Reshaping a minibinder against a MarR family regulator

A lone tryptophan sits in a loop of this target, a MarR family winged helix-turn-helix transcriptional regulator from Alicyclobacillus. The helices around it offer both hydrophobic and charged side chains to a three-helix, 65-residue minibinder.

Target sequence: MFEDKDQTPAHKLFQSFMRFRRVHWLGPRASGRKPSDIRVLFVIRRGEKHHASGYKVSEISELLHVAVPTVTQLIKGLEASGYVERRVDESDKRVTRVRLTEKGQAEIVKARSETLQSLNGLVEYLGAEQSEQLAHLLAQVCQYYQGSEERLMSGEEHR

Starting binder: MSLSEFLREFRRFLRRRRENGEPPDLDAVLMFLVAFIMYKRSGGEGPDEFEDLLDEFLIFLYSRR

Co-folded model of the target and the binder:
Amino acid sequence: MFEDKDQTPAHKLFQSFMRFRRVHWLGPRASGRKPSDIRVLFVIRRGEKHHASGYKVSEISELLHVAVPTVTQLIKGLEASGYVERRVDESDKRVTRVRLTEKGQAEIVKARSETLQSLNGLVEYLGAEQSEQLAHLLAQVCQYYQGSEERLMSGEEHR
Amino acid sequence: MSLSEFLREFRRFLRRRRENGEPPDLDAVLMFLVAFIMYKRSGGEGPDEFEDLLDEFLIFLYSRR
């Protein structure tokens, strides 16, 4: 009886979003490493794709929005644990560049794998048809809000 | 919109949110879920582009709160 009266589509949608917001699908499953350590490893990996010798410590500092002394301390801890290695730049001895070790690369692969396994488990749980319906509806929601924002900005400019 | 265009725009979105100091939130998670499902439907088309997106998403997700 109460179920028939209590739930509008908007109310159900709001409840669903709030329930989804409570899900910690990446945080508690982390390998026991601090989130800041994992983030630094991914930034270092990105640097290896950009430059064979890796990013400079100053570049890592800029990308993370973290002061150079703090980044240096993080890298030093990761180096001591065997995840990264530091090398002096060949052209400027004041510059230190950072690369992943094999252990660091394995940690990256593990973090990617854990994320993908979680998402694949969701698709298996829902099934392919319902997963595609969900993606379609979410994409429409995104387009609606982006389109509304654009129309508002355009209307203001044309007025 | 092609999958490659969507992945590229989503990476830009994540980068902008990070640069603005915005915390990880529901819309970024939902958009990534959409990207993942689209990637699976394509049969894994553009695996390098998807890996780059995954890495940017994880950098964003592990940002300080």
């Amino acid at each position: 009886m109460f179920e028939d009266k209590d739930q509008t589509p908007a109310h159900k949608l709001f409840q669903s979003f709030m329930r989804f917001r409570r899900v910690h699908w990446l945080g508690p499953r982390a390998s026991g490493r601090k989130p800041s350590d994992i983030r630094v490893l991914f930034v270092i990996r990105r640097g290896e794709k950009h430059h064979a010798s890796g990013y400079k410590v100053s570049e890592i500092s800029e990308l993370l929005h973290v002061a150079v002394p703090t980044v240096t301390q993080l890298i030093k801890g990761l180096e001591a644990s065997g995840y990264v290695e530091r090398r002096v730049d060949e052209s400027d001895k004041r510059v230190t560049r950072v690369r992943l070790t094999e252990k660091g690369q394995a940690e990256i692969v593990k973090a990617r794998s854990e994320t993908l396994q979680s998402l694949n488990g969701l698709v298996e749980y829902l099934g392919a048809e319902q997963s595609e319906q969900l993606a379609h509806l979410l994409a429409q929601v995104c387009q609606y809000y982006q389109g509304s924002e654009e129309r508002l900005m355009s209307g203001e400019e044309h007025r | 919109m092609s999958l490659s265009e969507f992945l590229r725009e989503f990476r830009r979105f994540l980068r902008r949110r990070r640069e603005n100091g915005e915390p990880p939130d529901l819309d970024a998670v939902l958009m990534f879920l959409v990207a993942f499902i689209m990637y699976k439907r394509s049969g894994g088309e553009g695996p390098d582009e998807f890996e780059d997106l995954l890495d940017e998403f994880l950098i964003f997700l592990y940002s300080r709160r």

All structures here are computed, and each outcome is a prediction model's assessment of the interface rather than a measurement. Each candidate makes its changes to the binder that ranks best so far, called the baseline, and is compared with it.

1. What does R41→N/L58→Q do? Binder R41, in helix 2, forms a salt bridge with target E132, and L58, in helix 3, rests against target F42. Result: The candidate scores below the baseline. N41 hydrogen-bonds to E132, while Q58 stays on F42 and hydrogen-bonds to target T115. The new bonds may be poor compensation for a charge pair and a hydrophobic side chain.

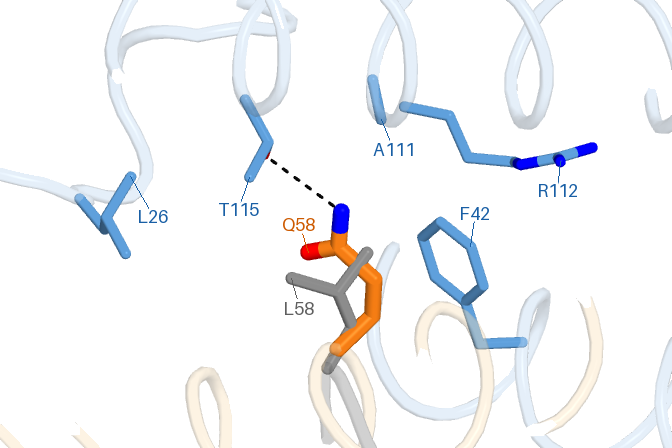
L58→Q near target F42 and T115, with the old side chain in gray, the new one in orange and target residues in blue. Dashes in these pictures mark polar contacts in a single prediction; a bond that most other predictions lack is treated as absent in the text.

2. How does V29→A/V34→M/D52→Q/I59→E fare? In helix 2, V29 touches target F20 and the tryptophan, W25, and V34 meets target A135 and L138. In helix 3, D52 pairs with target K49, and I59 lies against target F42 and V43. Result: Computed binding goes down, and the model cannot place the binder reliably. A charge at hydrophobic position 59 is one plausible cause among several.

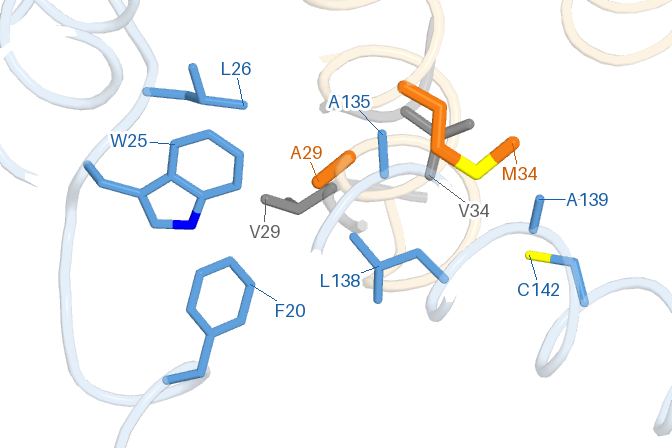
V34→M and V29→A with target F20, W25, A135 and L138.

3. What happens with the charge reversals R41→E/E56→K? Binder R41 pairs with target E132, and binder E56, in helix 3, with target R46. Result: The candidate ranks far worse, with no dependable binding position. Both changes would put like charges face to face, so repulsion is a likely explanation.

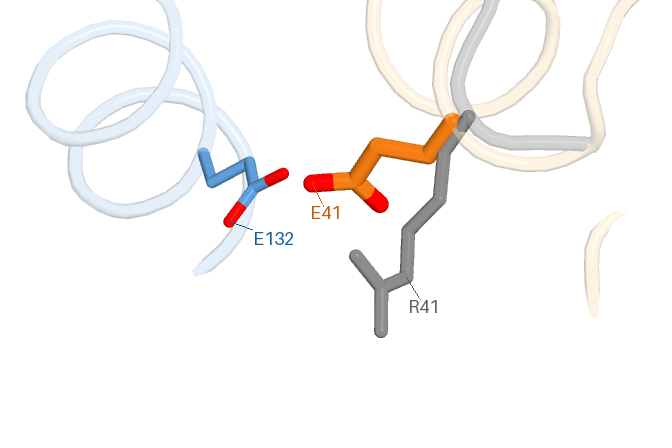
R41→E beside target E132.

4. What about L54→I/L61→F in helix 3? L54 contacts target R112, T115 and L116, and L61 touches target L26. Result: This version is predicted to bind more weakly. F61 still meets L26, but I54 keeps only L116, and binder R18 loses a hydrogen bond to the backbone of target L63. Isoleucine branches closer to the backbone than leucine and may fit less well, though neither change is tested alone.

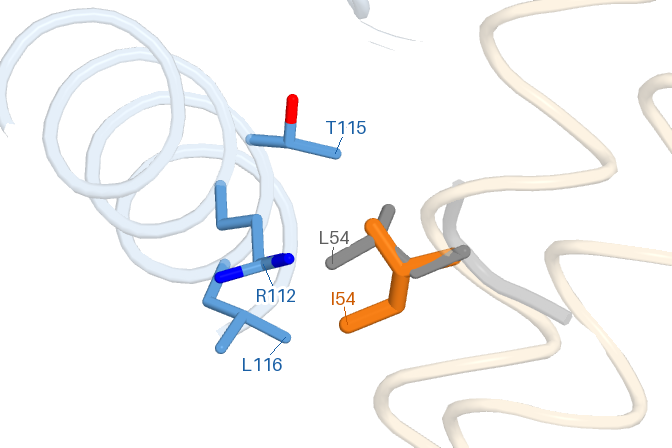
L54→I with target R112, T115 and L116.

5. Where does I59→Q/S63→L lead? I59 sits on target F42 and V43, while S63, just past helix 3, only grazes target R39. Result: It scores far below the baseline, and the binder's placement becomes uncertain. As in candidate 2, position 59 turns polar, which may undermine a hydrophobic contact. The bulkier L63 on the binder could also contribute.

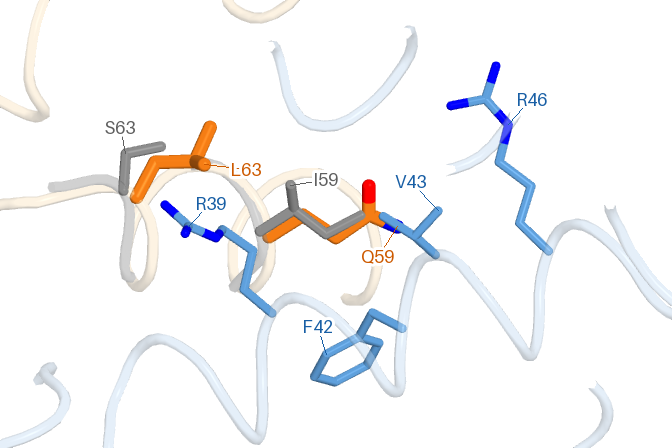
I59→Q and S63→L with target R39, F42, V43 and R46.

6. What is the effect of K40→R/E51→F? K40, in helix 2, hydrogen-bonds to target N120, and E51, in helix 3, forms salt bridges with target K49 and R112. Result: The pair is predicted to be harmful. R40 touches target V123 but loses the hydrogen bond, and F51 lies against target R112 and L116. The added packing apparently does not replace the lost polar interactions.

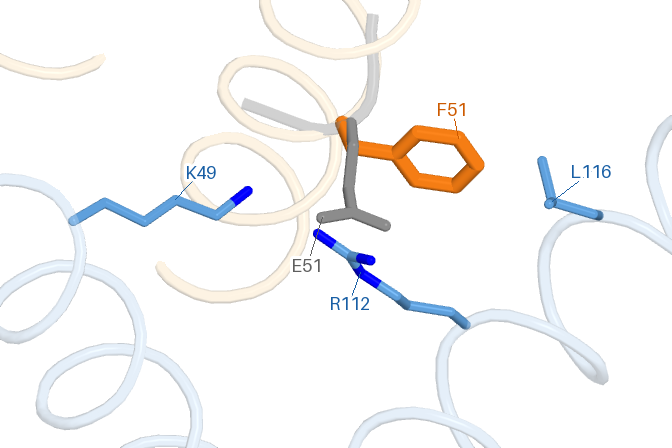
E51→F with target K49, R112 and L116.

7. How about L26→M/V29→I in helix 2? Binder L26 nestles against target F17 and F20, and V29 against target F20 and W25. Result: The candidate scores level with the baseline, which stays. M26 contacts target F20 and R21, and I29 keeps W25. This aromatic patch seems to accept some variety in hydrophobic shape.

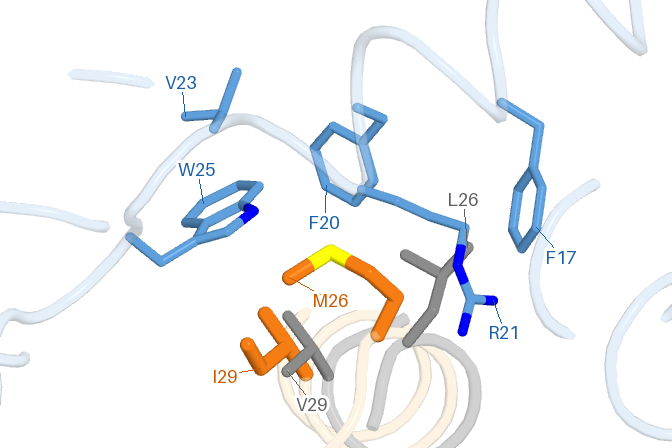
L26→M and V29→I with target F17, F20, R21 and W25.

8. What comes of M31→G/F36→L, also in helix 2? M31 touches target C142, and F36 spans target L116, L119, N120 and V123. Result: The candidate ranks worse and has no reliable docked position. Both changes remove hydrophobic bulk, and glycine tends to destabilize helices, so either could be responsible.

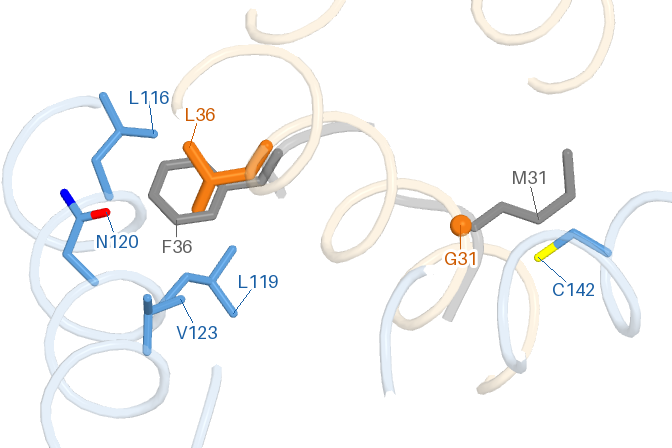
F36→L and M31→G with target L116, L119, V123 and C142.

9. How does R18→I/V29→M/L58→F/Y62→F compare? R18, in helix 1, hydrogen-bonds to the backbone of target L63 but sits near the like-charged target R46. V29 touches target F20 and W25, L58 meets target F42, and Y62 contacts target P35, I38 and R39. Result: Computed binding goes up, making this the new baseline. I18 rests on L63, and its backbone hydrogen-bonds to target H65. M29 touches W25, F62 keeps the tyrosine's partners, and F58 reaches target I38, F42, A111 and T115. A better-filled pocket and less repulsion are both plausible reasons, but the changes share the credit.

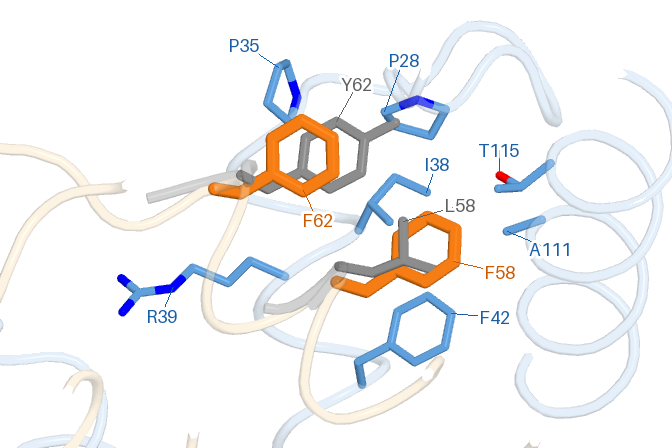
Y62→F and L58→F with target P35, I38, R39, F42, A111 and T115.

10. What does N20→D/E56→Q bring? N20, in helix 1, brushes target H65, and E56 forms its salt bridge with target R46. Result: Predicted binding is much weaker, and the model no longer settles on a position. Glutamine is about the size of glutamate but neutral, which suggests the charge matters, although D20 may share the blame.

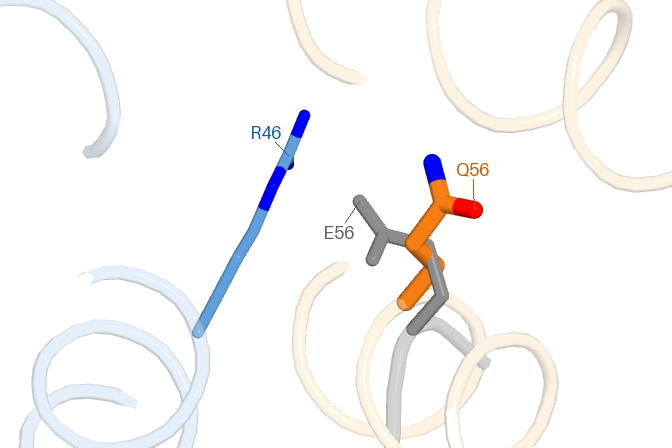
E56→Q beside target R46.

11. And R41→A/E51→Y? In this baseline, R41 leans against target E132, and E51 has a salt bridge with target R112. Result: The candidate scores below the baseline. A41 still touches E132, and Y51 contacts target R112 and L116. Both binder positions lose the charge that complements their neighbor on the target, a likely cost.

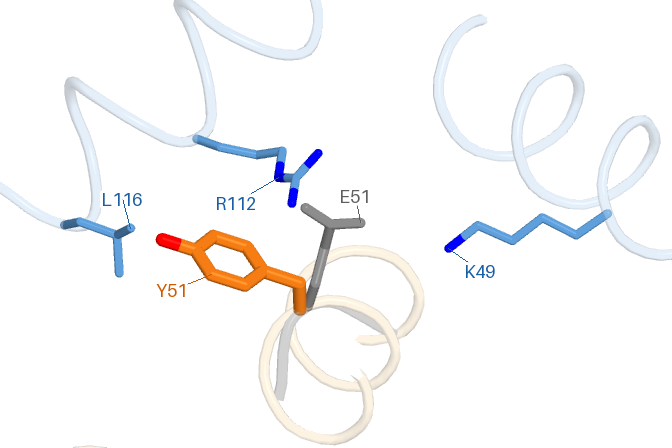
E51→Y with target K49, R112 and L116.

12. What follows from R17→K/D27→M? Neither R17 in helix 1 nor D27 in helix 2 has a consistent partner on the target. Result: The design is predicted to bind more tightly and becomes the baseline. K17 stays out of contact, whereas M27 reaches target C142 and Y145, and binder L30 picks up target F17. Extending the hydrophobic face at 27 is the likelier explanation, though it is not isolated.

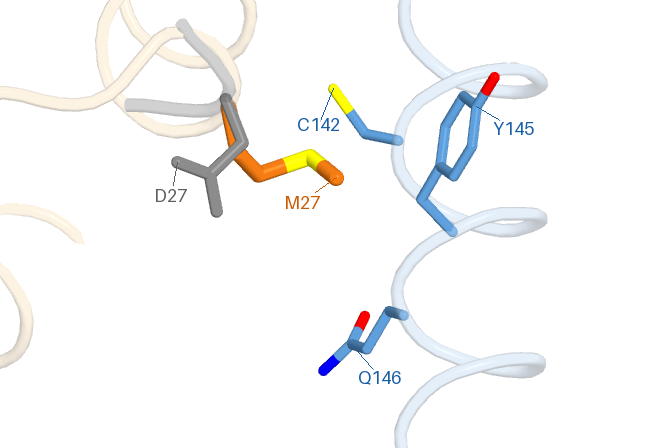
D27→M with target C142, Y145 and Q146.

13. How does L26→V/M27→D/F32→L/L54→K turn out? Binder L26 contacts target F17 and F20, and M27 meets target C142 and Y145. F32 lies against target W25, L26 and L119, and L54 against target R112 and L116. Result: It ranks far worse, and its docking is uncertain. Two hydrophobic side chains shrink and two become charged, with K54 potentially repelled by R112. The losses probably add up.

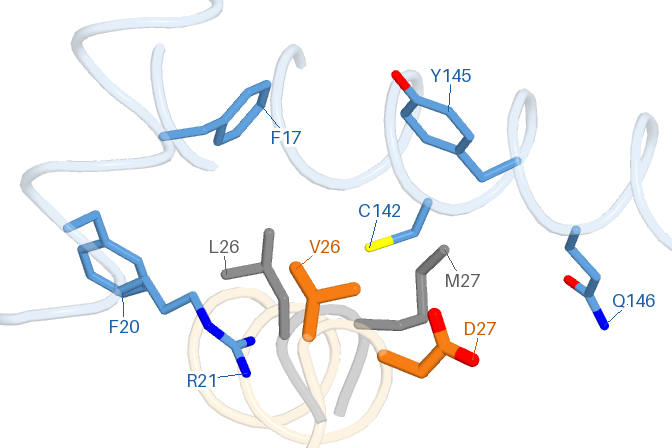
L26→V and M27→D, overlaid on the earlier design's pose, with target F17, F20, C142 and Y145.

14. What does E19→D/M29→Y/F62→Y/R65→Q do? E19, in helix 1, pairs with target R46, and its backbone hydrogen-bonds to target H65. M29 touches target W25, F62 contacts the target from G27 and P28 to P35, I38 and R39, and terminal R65 skims R39. Result: Computed binding is essentially unchanged, so the baseline stands. D19 keeps only the backbone bond, Y29 adds target F20, Y62 retains P28, P35 and R39, and Q65 has no regular partner. The changes may each be minor, or they may cancel.

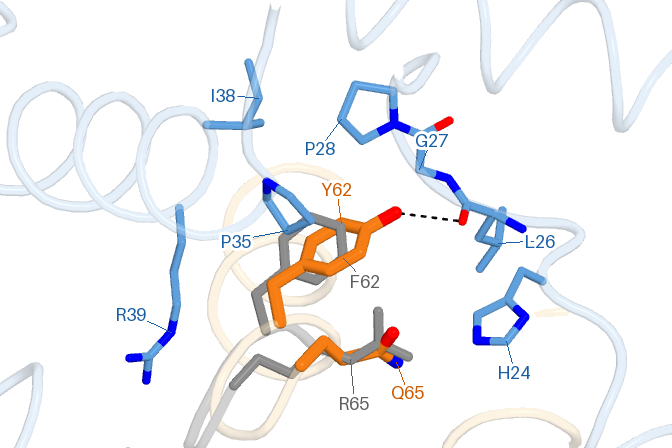
F62→Y and R65→Q with target P28, P35, I38 and R39.

15. What about L61→K/S63→A at the end of helix 3? L61 touches target L26, and S63 makes only glancing contact with target R39. Result: The candidate scores above the baseline and replaces it. K61 and A63 keep the same partners, and the backbone of binder I59 gains a hydrogen bond to R39. The end of the helix may sit more favorably, but the contacts do not clearly explain the gain.

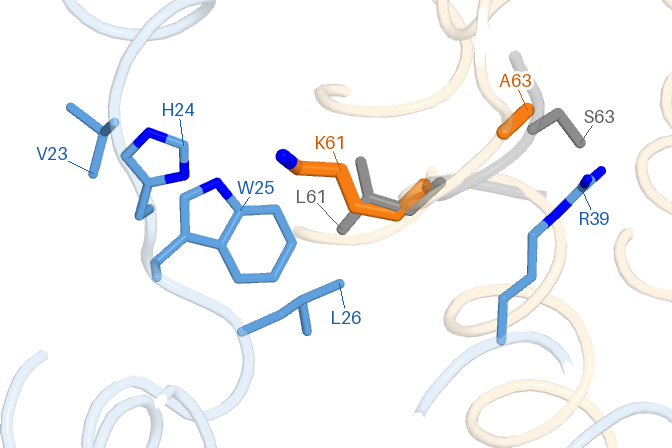
L61→K and S63→A with target W25, L26 and R39.

16. How does R15→E/L33→I/E51→F/E56→D perform? R15, in helix 1, lies against the like-charged target R46, and L33, in helix 2, touches target F20. E51 and E56 pair with target R112 and R46, respectively. Result: Computed binding drops sharply. E15 hardly reaches R46, I33 contacts target F20, W25 and L138, and D56 keeps its salt bridge. F51 gives up its own bridge while touching R112 and target L116. That echoes candidates 6 and 11, but the contacts leave the size of the drop unexplained.

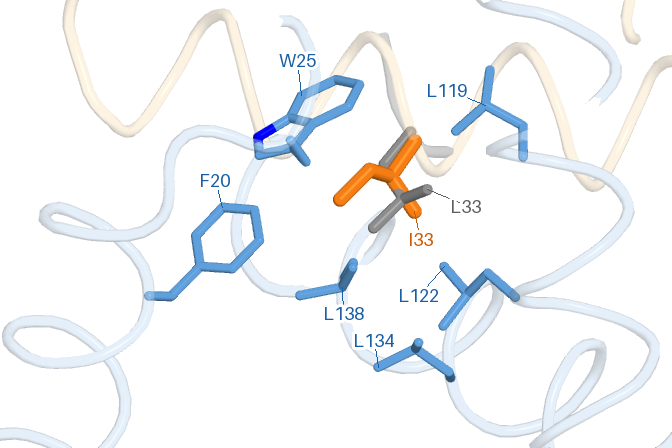
L33→I with target F20, W25 and L138.

17. What is the effect of M27→L/K40→R? M27 touches target C142, and K40 hydrogen-bonds to target N120. Result: The pair is predicted to be harmless but no improvement, and the baseline stays. L27 keeps C142, although binder M31 loses it. R40 hydrogen-bonds to N120, including its backbone, and touches target V123. Both swaps preserve the local chemistry, and the tolerance of R40 here points toward E51→F as the problem in candidate 6.

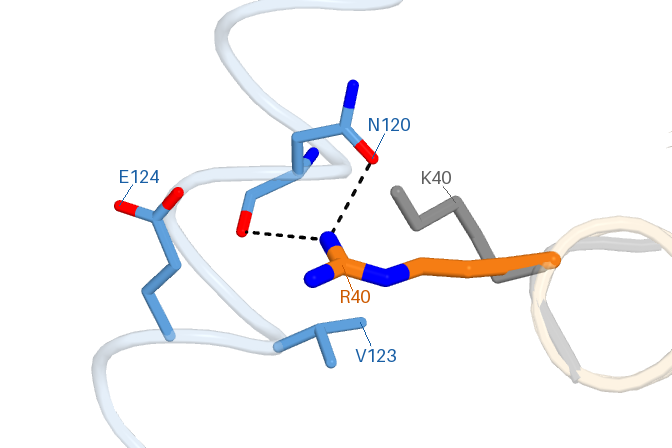
K40→R with target N120, V123 and E124.

18. What happens with L33→A/F50→D? L33 rests on target F20, and F50, in helix 3, on target L116. Result: The candidate scores far below the baseline, with no trustworthy placement. Alanine probably leaves a gap, and aspartate would set a charge against a hydrophobic surface.

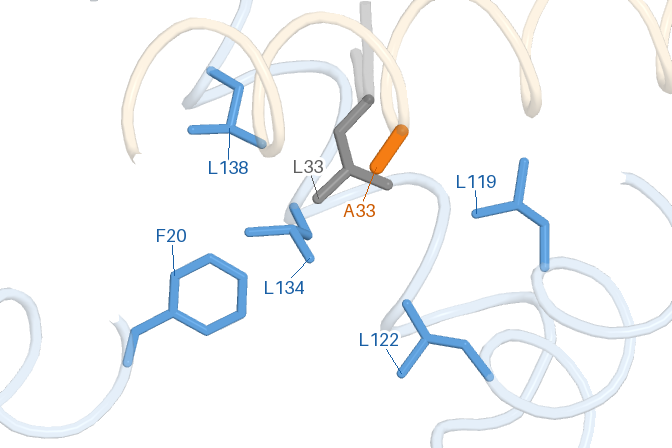
L33→A with target F20, L119, L122 and L138.

The best design overall is candidate 15, which also carries the changes from candidates 9 and 12. It ranks far better than the start, and its interface is predicted with confidence.

Final binder: MSLSEFLREFRRFLRRKIENGEPPDLMAMLMFLVAFIMYKRSGGEGPDEFEDLLDEFFIFKFARR

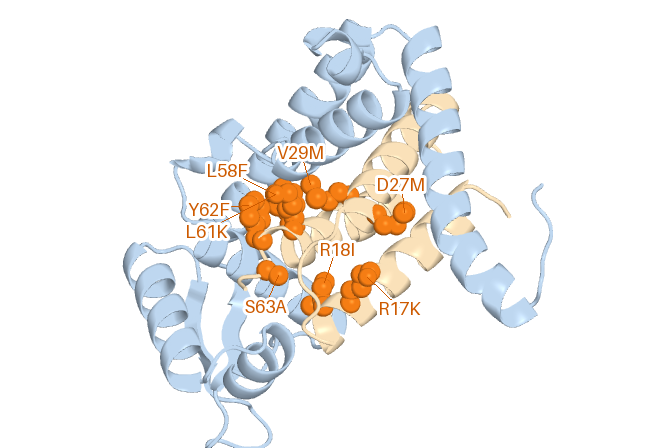
The final complex, with the target in pale blue, the binder in pale orange and side chains that differ from the start as orange spheres.

What does this target want from a binder? Since changes always come in groups, the lessons for single positions are inferences. The predictions favor a broad hydrophobic face on helix 2. Binder positions 26, 29, 30, 32 and 33 cover target F17, F20 and W25, while V34, F36 and I37 meet the target helices bearing L119, V123, A135 and L138. Methionine or leucine at 27 extends that face to target C142, and position 29 accepts several hydrophobic shapes.

On helix 3, the predictions favor F50 and L54 against target L116, phenylalanine at 58 between target I38, F42 and T115, isoleucine at 59 on target F42 and V43, and an aromatic ring at 62 near target P35. Complementary charges border this core: binder R41 with target E132, E51 with target R112, and E56 with target R46. Lysine or arginine at 40 suits target N120. The best design also has isoleucine at 18, lysine at 61 and alanine at 63.

The predictions disfavor shrinking the core side chains, putting polar or charged groups at binder positions 50, 54, 58 or 59, and neutralizing or reversing the paired charges. An aromatic ring at 51 is also best avoided, since every candidate with one ranks worse despite its extra hydrophobic contact.